User: The target is a blue (type 1) copper domain-containing protein from Egicoccus halophilus: MLVVLGILAAGTAGCSGTGATDAHVMMSGELRFEPTTMEIPAGGTVTWRNDGQRPHTVTAIDRERDATGAFDSGEIIGTGTFSHTFDTPGTYVYHCEFHGRSEMVGIIEVTP

The starting binder is a nanobody, numbered sequentially along its chain: EVQLVESGGGLVQAGGSLRLSCVASGITVSGRPLAWYRQPPGNERDWVATIASDIIIYADSVKGRFTVSRDNAKNTLYLQMNSLEPEDTATYYCWDYKNEIWGQGTLVTVSS

In silico complex, binder last:
Amino acid sequence: MLVVLGILAAGTAGCSGTGATDAHVMMSGELRFEPTTMEIPAGGTVTWRNDGQRPHTVTAIDRERDATGAFDSGEIIGTGTFSHTFDTPGTYVYHCEFHGRSEMVGIIEVTP
Amino acid sequence: EVQLVESGGGLVQAGGSLRLSCVASGITVSGRPLAWYRQPPGNERDWVATIASDIIIYADSVKGRFTVSRDNAKNTLYLQMNSLEPEDTATYYCWDYKNEIWGQGTLVTVSS
């Protein structure tokens, strides 16, 4: 196997080993968070991106499906995004306020 | 090789109770994001409940009547179904979010 040169291996800036955004979730017209589950370390950031087909929210919920206030994007339209940094380890369940009754739910597991 | 095996289904009269079991192998149930779904005869699968860590959320149609629990020593997820109605007749499945795997299902028939 041969490797052909011509690379912009451009990453000359020192890598950040702490707190950088490293996780992404798509909000799809099929009314799903993709991936549905995600694991990140404490201090990590998740970015949700809408695929542009339907409005969505990213709303943390409790066992009664009531908003907890831990995070809430409000309405995301078009190809909008929402980011949240998770500092406290734990399991966070969230849903879309528009589509949660049809199982549009997601899970973030934050490790210590 | 991950497997989920449901059991405990059967014929029950309206107003009765059943407890379903989902025994897992190849994964550990403790803390793991899992769900119960059901498929009524001739219809699509409907979400019933999700458990992630210590958070349990229910579909509106079963809230207050169904209870999810787990026994970590037996690596088993349970669905306690009370006040059963004919509309609860379905094949019940457990779902592993991380591997995206269904069990084979267990049939519950509720007679009037």

What is the site like?

Model: It spans target strand residues T37, E39, I61, T91, V93, V105, I107 and E109, and loop residues T36, D62, R63, R65 and G100 through E103, mixing nonpolar patches with charges. All structures and binding effects here are computed, not measured. Each variant is built on, and compared with, the best design so far.

User: Binder residues G31 in CDR1, and T50 and I56 in CDR2, graze target E109, I107 and R63, respectively. Does G31A/T50V/I56R hurt binding?

Model: Yes, it is predicted to. No reliable pose emerges, though arginine at 56 might be repelled by target R63.

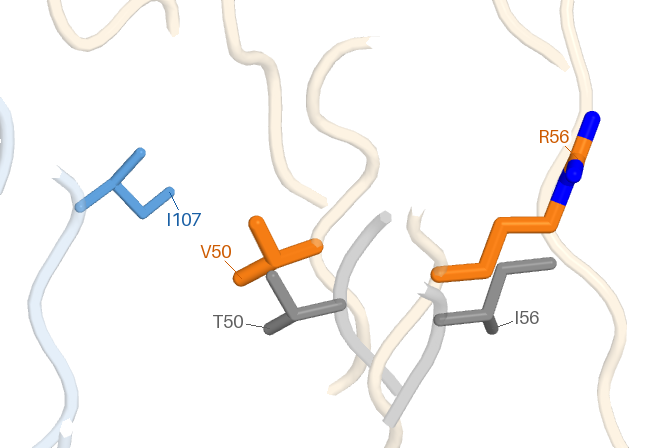
T50V and I56R with target I107, showing old side chains in gray, new ones in orange and target residues in blue. Only one of the repeated predictions is pictured each time, with dashes for its possible hydrogen bonds; the description keeps to bonds found in a majority of the models.

User: In CDR2, I55 rests against target R63 and V93, and I57 against R65. Is G31H/I55L/I57G affinity-enhancing or affinity-reducing?

Model: Expected to be reducing. The pose is uncertain, but glycine leaves no side chain to cover the target's R65.

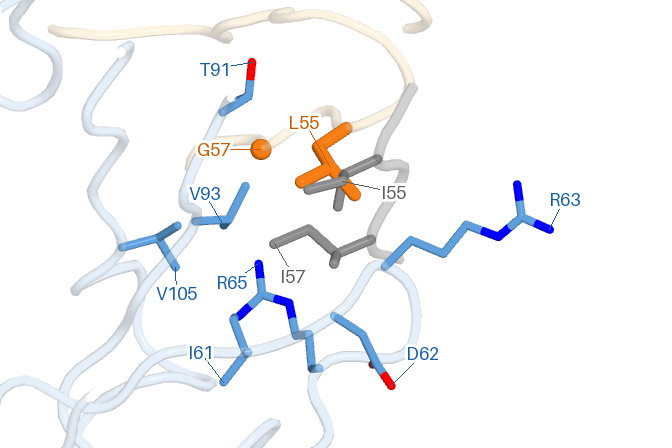
I55L and I57G with target R63, R65 and V93.

User: P33 in CDR1 meets target E109. In CDR3, Y97 lies against target T36, T37 and I107, and K98 forms a salt bridge with E109. Would P33L/Y97V/K98R bind less well?

Model: Yes, less well, by prediction, with no dependable pose. Arginine keeps the charge, but valine may cover less surface than tyrosine.

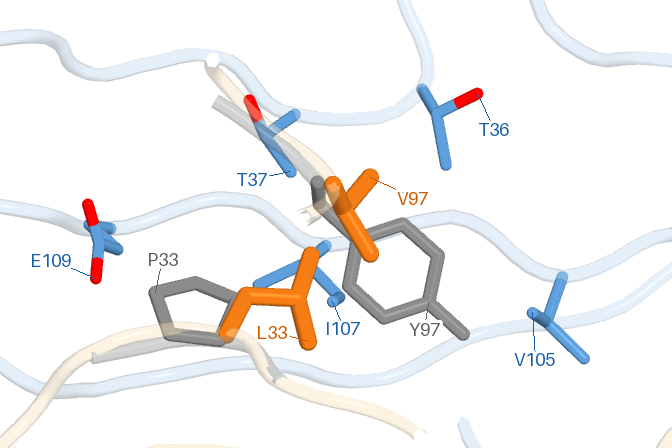
P33L and Y97V with target T36, T37, I107 and E109.

User: S53 in CDR2 touches target T91. Good or bad for binding: S53P/I56T/I57V?

Model: Bad, as modelled, with no convincing placement. Proline could strain the CDR2 turn, though its effect isn't isolated.

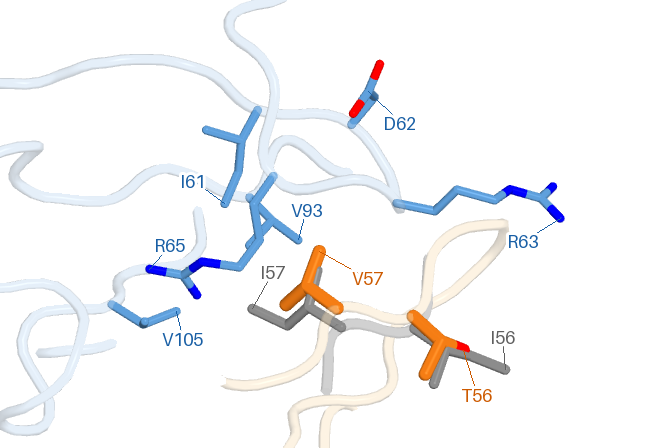
I57V and I56T with target R63, R65 and V93.

User: Is G31R/I55L, beside target E109 and R63, worth synthesizing for tighter binding?

Model: No, it is predicted to bind worse. Arginine might seem to suit E109, but no trustworthy pose shows them pairing, and either substitution could be responsible.

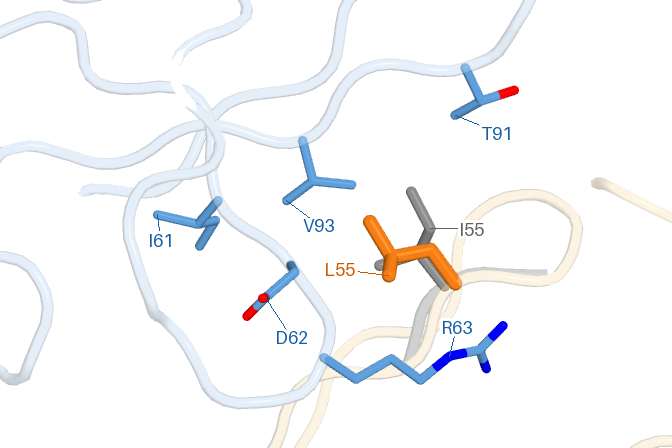
I55L with target D62, R63 and V93.

User: Y58 in CDR2 brushes target R65. What's the binding verdict on I56R/Y58F/Y97V?

Model: Unfavorable: weaker predicted binding, and an unresolved pose. I56R and Y97V each recur from earlier losses, so this says little about Y58F.

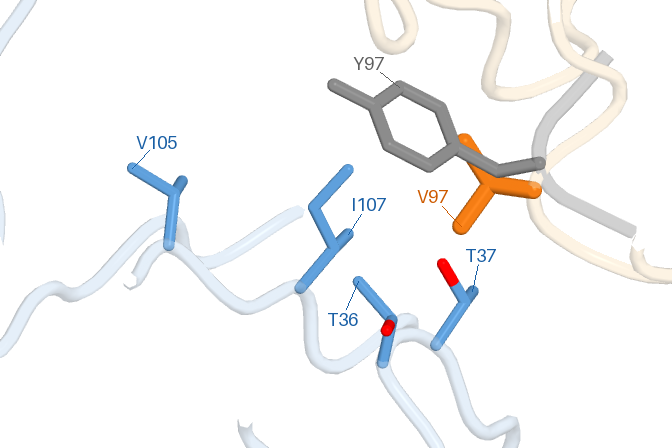
Y97V with target T36, T37 and I107.

User: Does T50I/S53T, facing target I107 and T91, hurt binding?

Model: Yes, in the prediction. No firm pose appears; perhaps the added bulk keeps CDR2 from settling against the target's strands.

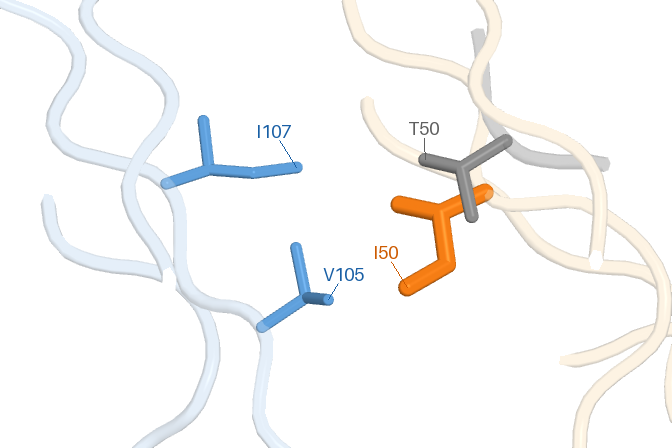
T50I with target V105 and I107.

User: A59 in CDR2 has no lasting target contact. Is P33G/S53Y/A59L expected to enhance or reduce affinity?

Model: To reduce it, with the placement in doubt. Glycine may loosen CDR1, or tyrosine may crowd target T91. The starting design remains the best so far.

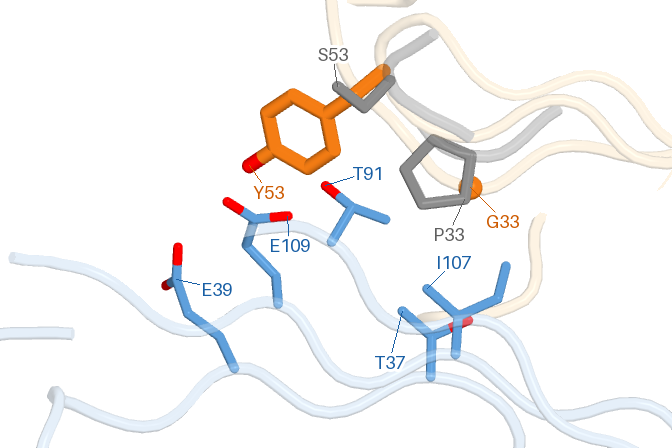
S53Y and P33G with target T91, I107 and E109.

User: Would I55M/Y58F/A59G, in the stretch facing target R63, V93 and R65, bind less well?

Model: No, it is predicted to bind better, and all three substitutions carry forward. M55 keeps target R63 and V93 and adds D62, while F58 still only brushes R65 and G59 makes no steady contact. Flexible, unbranched methionine may fit this patch better than isoleucine or leucine, although the credit cannot be separated.

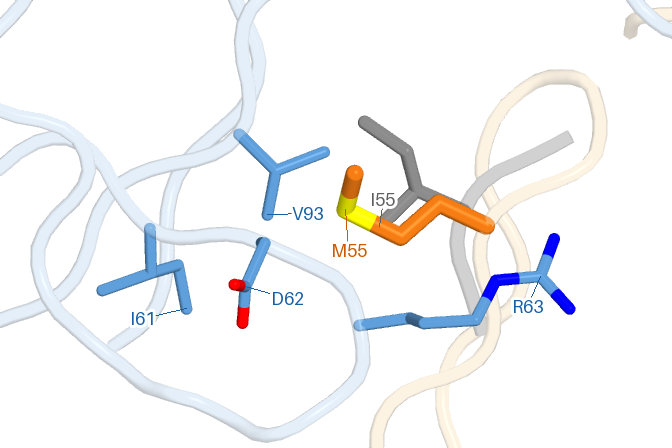
I55M with target D62, R63 and V93.

User: Now I57 contacts target R65 and V93, I56 grazes R63, and W95 in CDR3 has no stable contact. Good or bad: I56V/I57V/W95K?

Model: Good for predicted binding, making this the best design so far. V57 keeps target R65 but loses V93; V56 and K95 gain nothing directly. Binder W47 picks up target V105 and T50 settles against I107, while P33 loses I107. Smaller side chains may let the nanobody reseat, but I57V also appeared in a losing variant, so context matters.

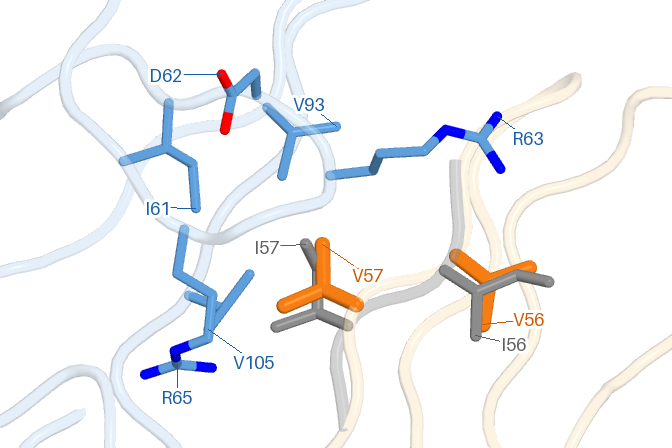
I57V and I56V with target R63, R65 and V93.

User: A52 in CDR2 sits against target I107, and S53 against T91. Is A52G/S53G worth synthesizing?

Model: Yes, likely worth it: predicted binding improves, and both substitutions carry forward. G52 only skims target T91, V93 and I107, and G53 skims T91. Binder Y97 loses I107, but K98 gains a second salt bridge, to target E39. The glycines probably give the turn room and flexibility to lie along the strands.

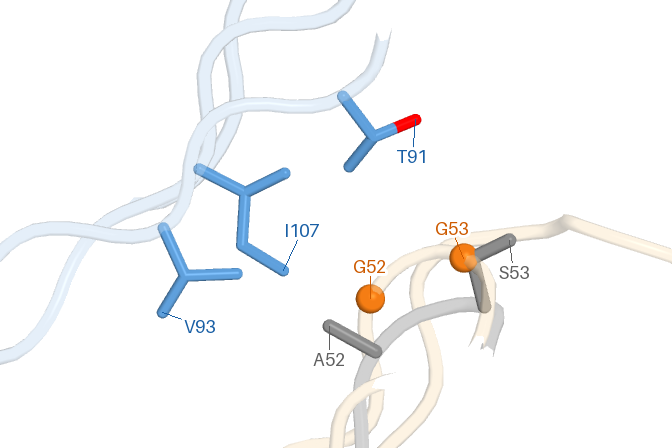
A52G and S53G with target T91, V93 and I107.

User: D54 in CDR2 has a backbone hydrogen bond with target R63, and G31 still grazes E109. What's the verdict on G31S/D54Q?

Model: Unfavorable: much weaker predicted binding. S31 grazes E109 as before, but Q54 loses steady contact. Aspartate's negative charge may help hold the turn beside the positive R63.

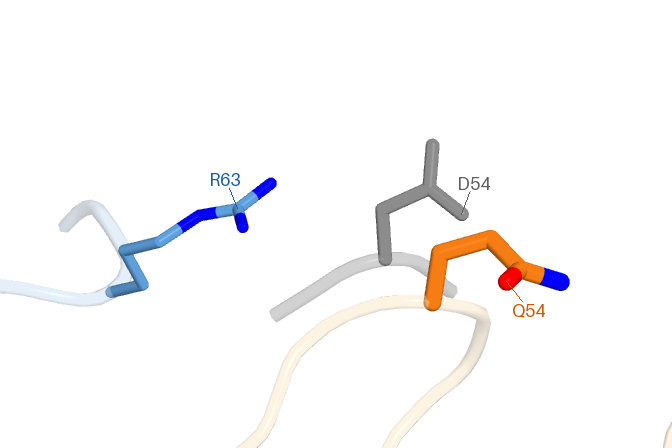
D54Q with target R63.

User: G52 skims the target's strands, and K98 bridges target E39 and E109. Does G52V/K98N hurt?

Model: Yes, severely, as computed, leaving no reliable pose. Asparagine cannot form those salt bridges, and valine may crowd the turn.

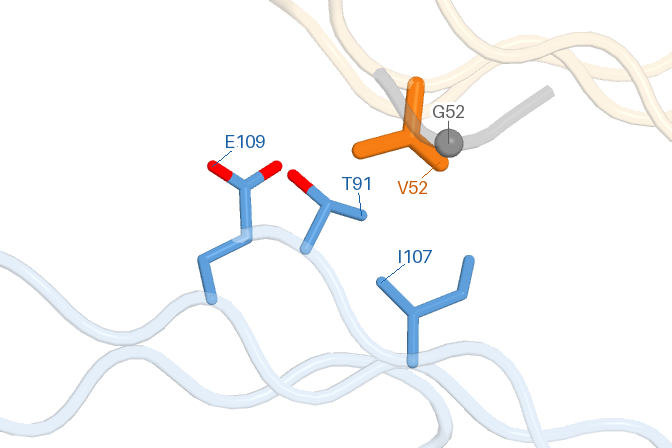
G52V with target T91, I107 and E109.

User: F58 now has a backbone hydrogen bond with target R65, as D54 does with R63. Is D54T/F58N enhancing or reducing?

Model: Expected to be strongly reducing. N58 keeps its bond, whereas T54 only brushes R63. That again points to D54, though losing the aromatic ring may contribute.

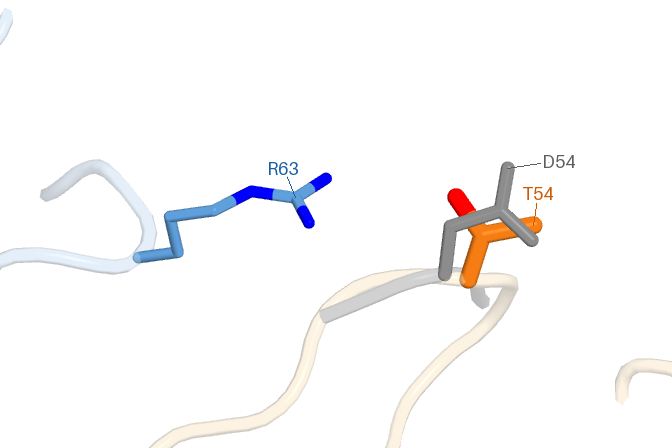
D54T with target R63.

User: V57 leans on target R65, and G52 lies near T91, V93 and I107. Would G52D/V57I bind less well?

Model: Yes, far less well in the prediction, with no credible pose. Isoleucine at 57 was tolerated earlier, so the likelier problem is aspartate bringing charge and bulk to a largely nonpolar patch.

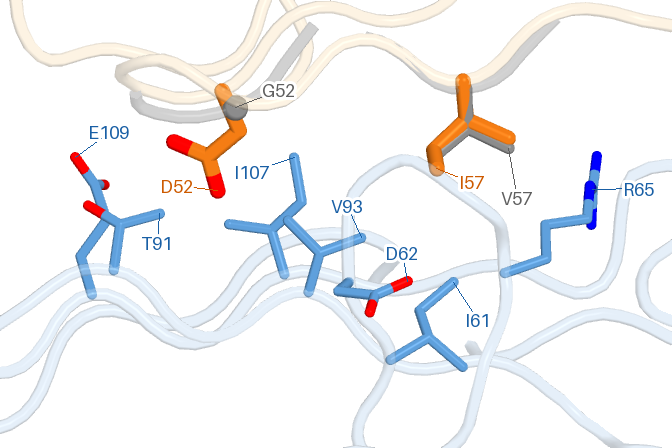
V57I and G52D with target R65, V93 and I107.

User: I51 in CDR2 grazes target I107, F58 bonds with R65, and Y97 covers T36 and T37. Good or bad: I51E/F58Y/Y97T?

Model: Very bad, as modelled. T97 keeps target T36 and hydrogen-bonds with T37, including backbone to backbone. Binder W47, K98 and E100 gain contacts with target R65, T37 and T36, respectively. But E51 loses contact, Y58 merely brushes R65, and binder Y37 and D54 lose their bonds to target E103 and R63. The new contacts apparently cannot offset those losses, and glutamate at the usually buried position 51 may distort CDR2.

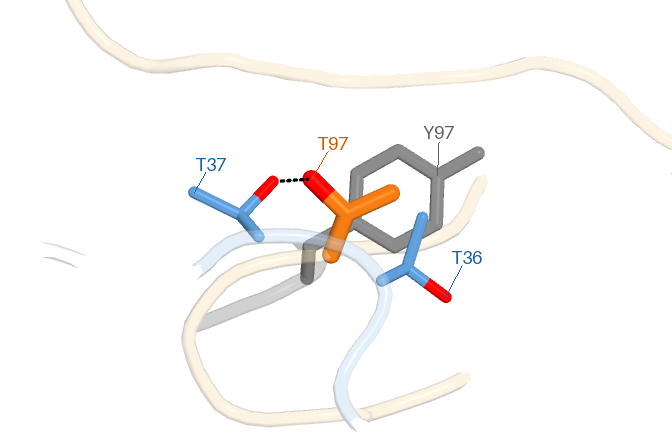
Y97T with target T36 and T37.

User: Which design is best overall?

Model: The one carrying A52G/S53G/I55M/I56V/I57V/Y58F/A59G/W95K. It is predicted to bind far better than the start, with moderate confidence in its interface: EVQLVESGGGLVQAGGSLRLSCVASGITVSGRPLAWYRQPPGNERDWVATIGGDMVVFGDSVKGRFTVSRDNAKNTLYLQMNSLEPEDTATYYCKDYKNEIWGQGTLVTVSS

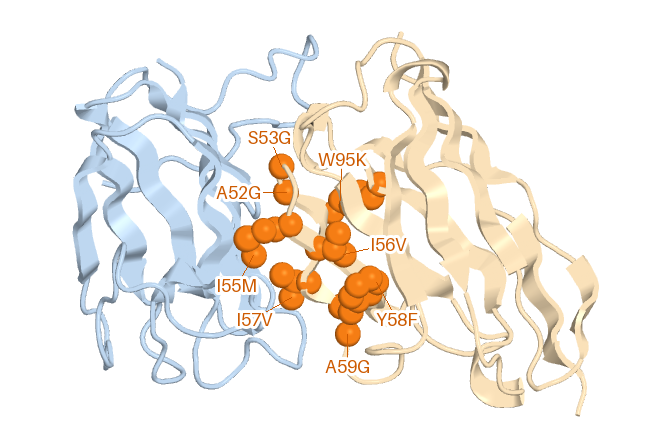
The final complex, with the target pale blue, the binder pale orange and side chains differing from the start as orange spheres.

User: What does this target want from a binder?

Model: The predictions favor a compact CDR2: glycines at 52 and 53, D54 beside target R63, methionine at 55 against D62, R63 and V93, and V57 and F58 along R65. Binder P33, W47 and T50 supply nonpolar surface over the target's V105 and I107, and Y97 covers T36 and T37.

Polar partners complete the interface: binder K98 with target E39 and E109, and framework Y37 and D60 with target E103 and R101, although those two framework positions were never varied.

The predictions disfavor bulk at 52 and 53, charge at 51 or 52, arginine at 56, and replacing G31, P33, D54, Y97 or K98. Every variant changes several residues, so each single-position preference remains an inference.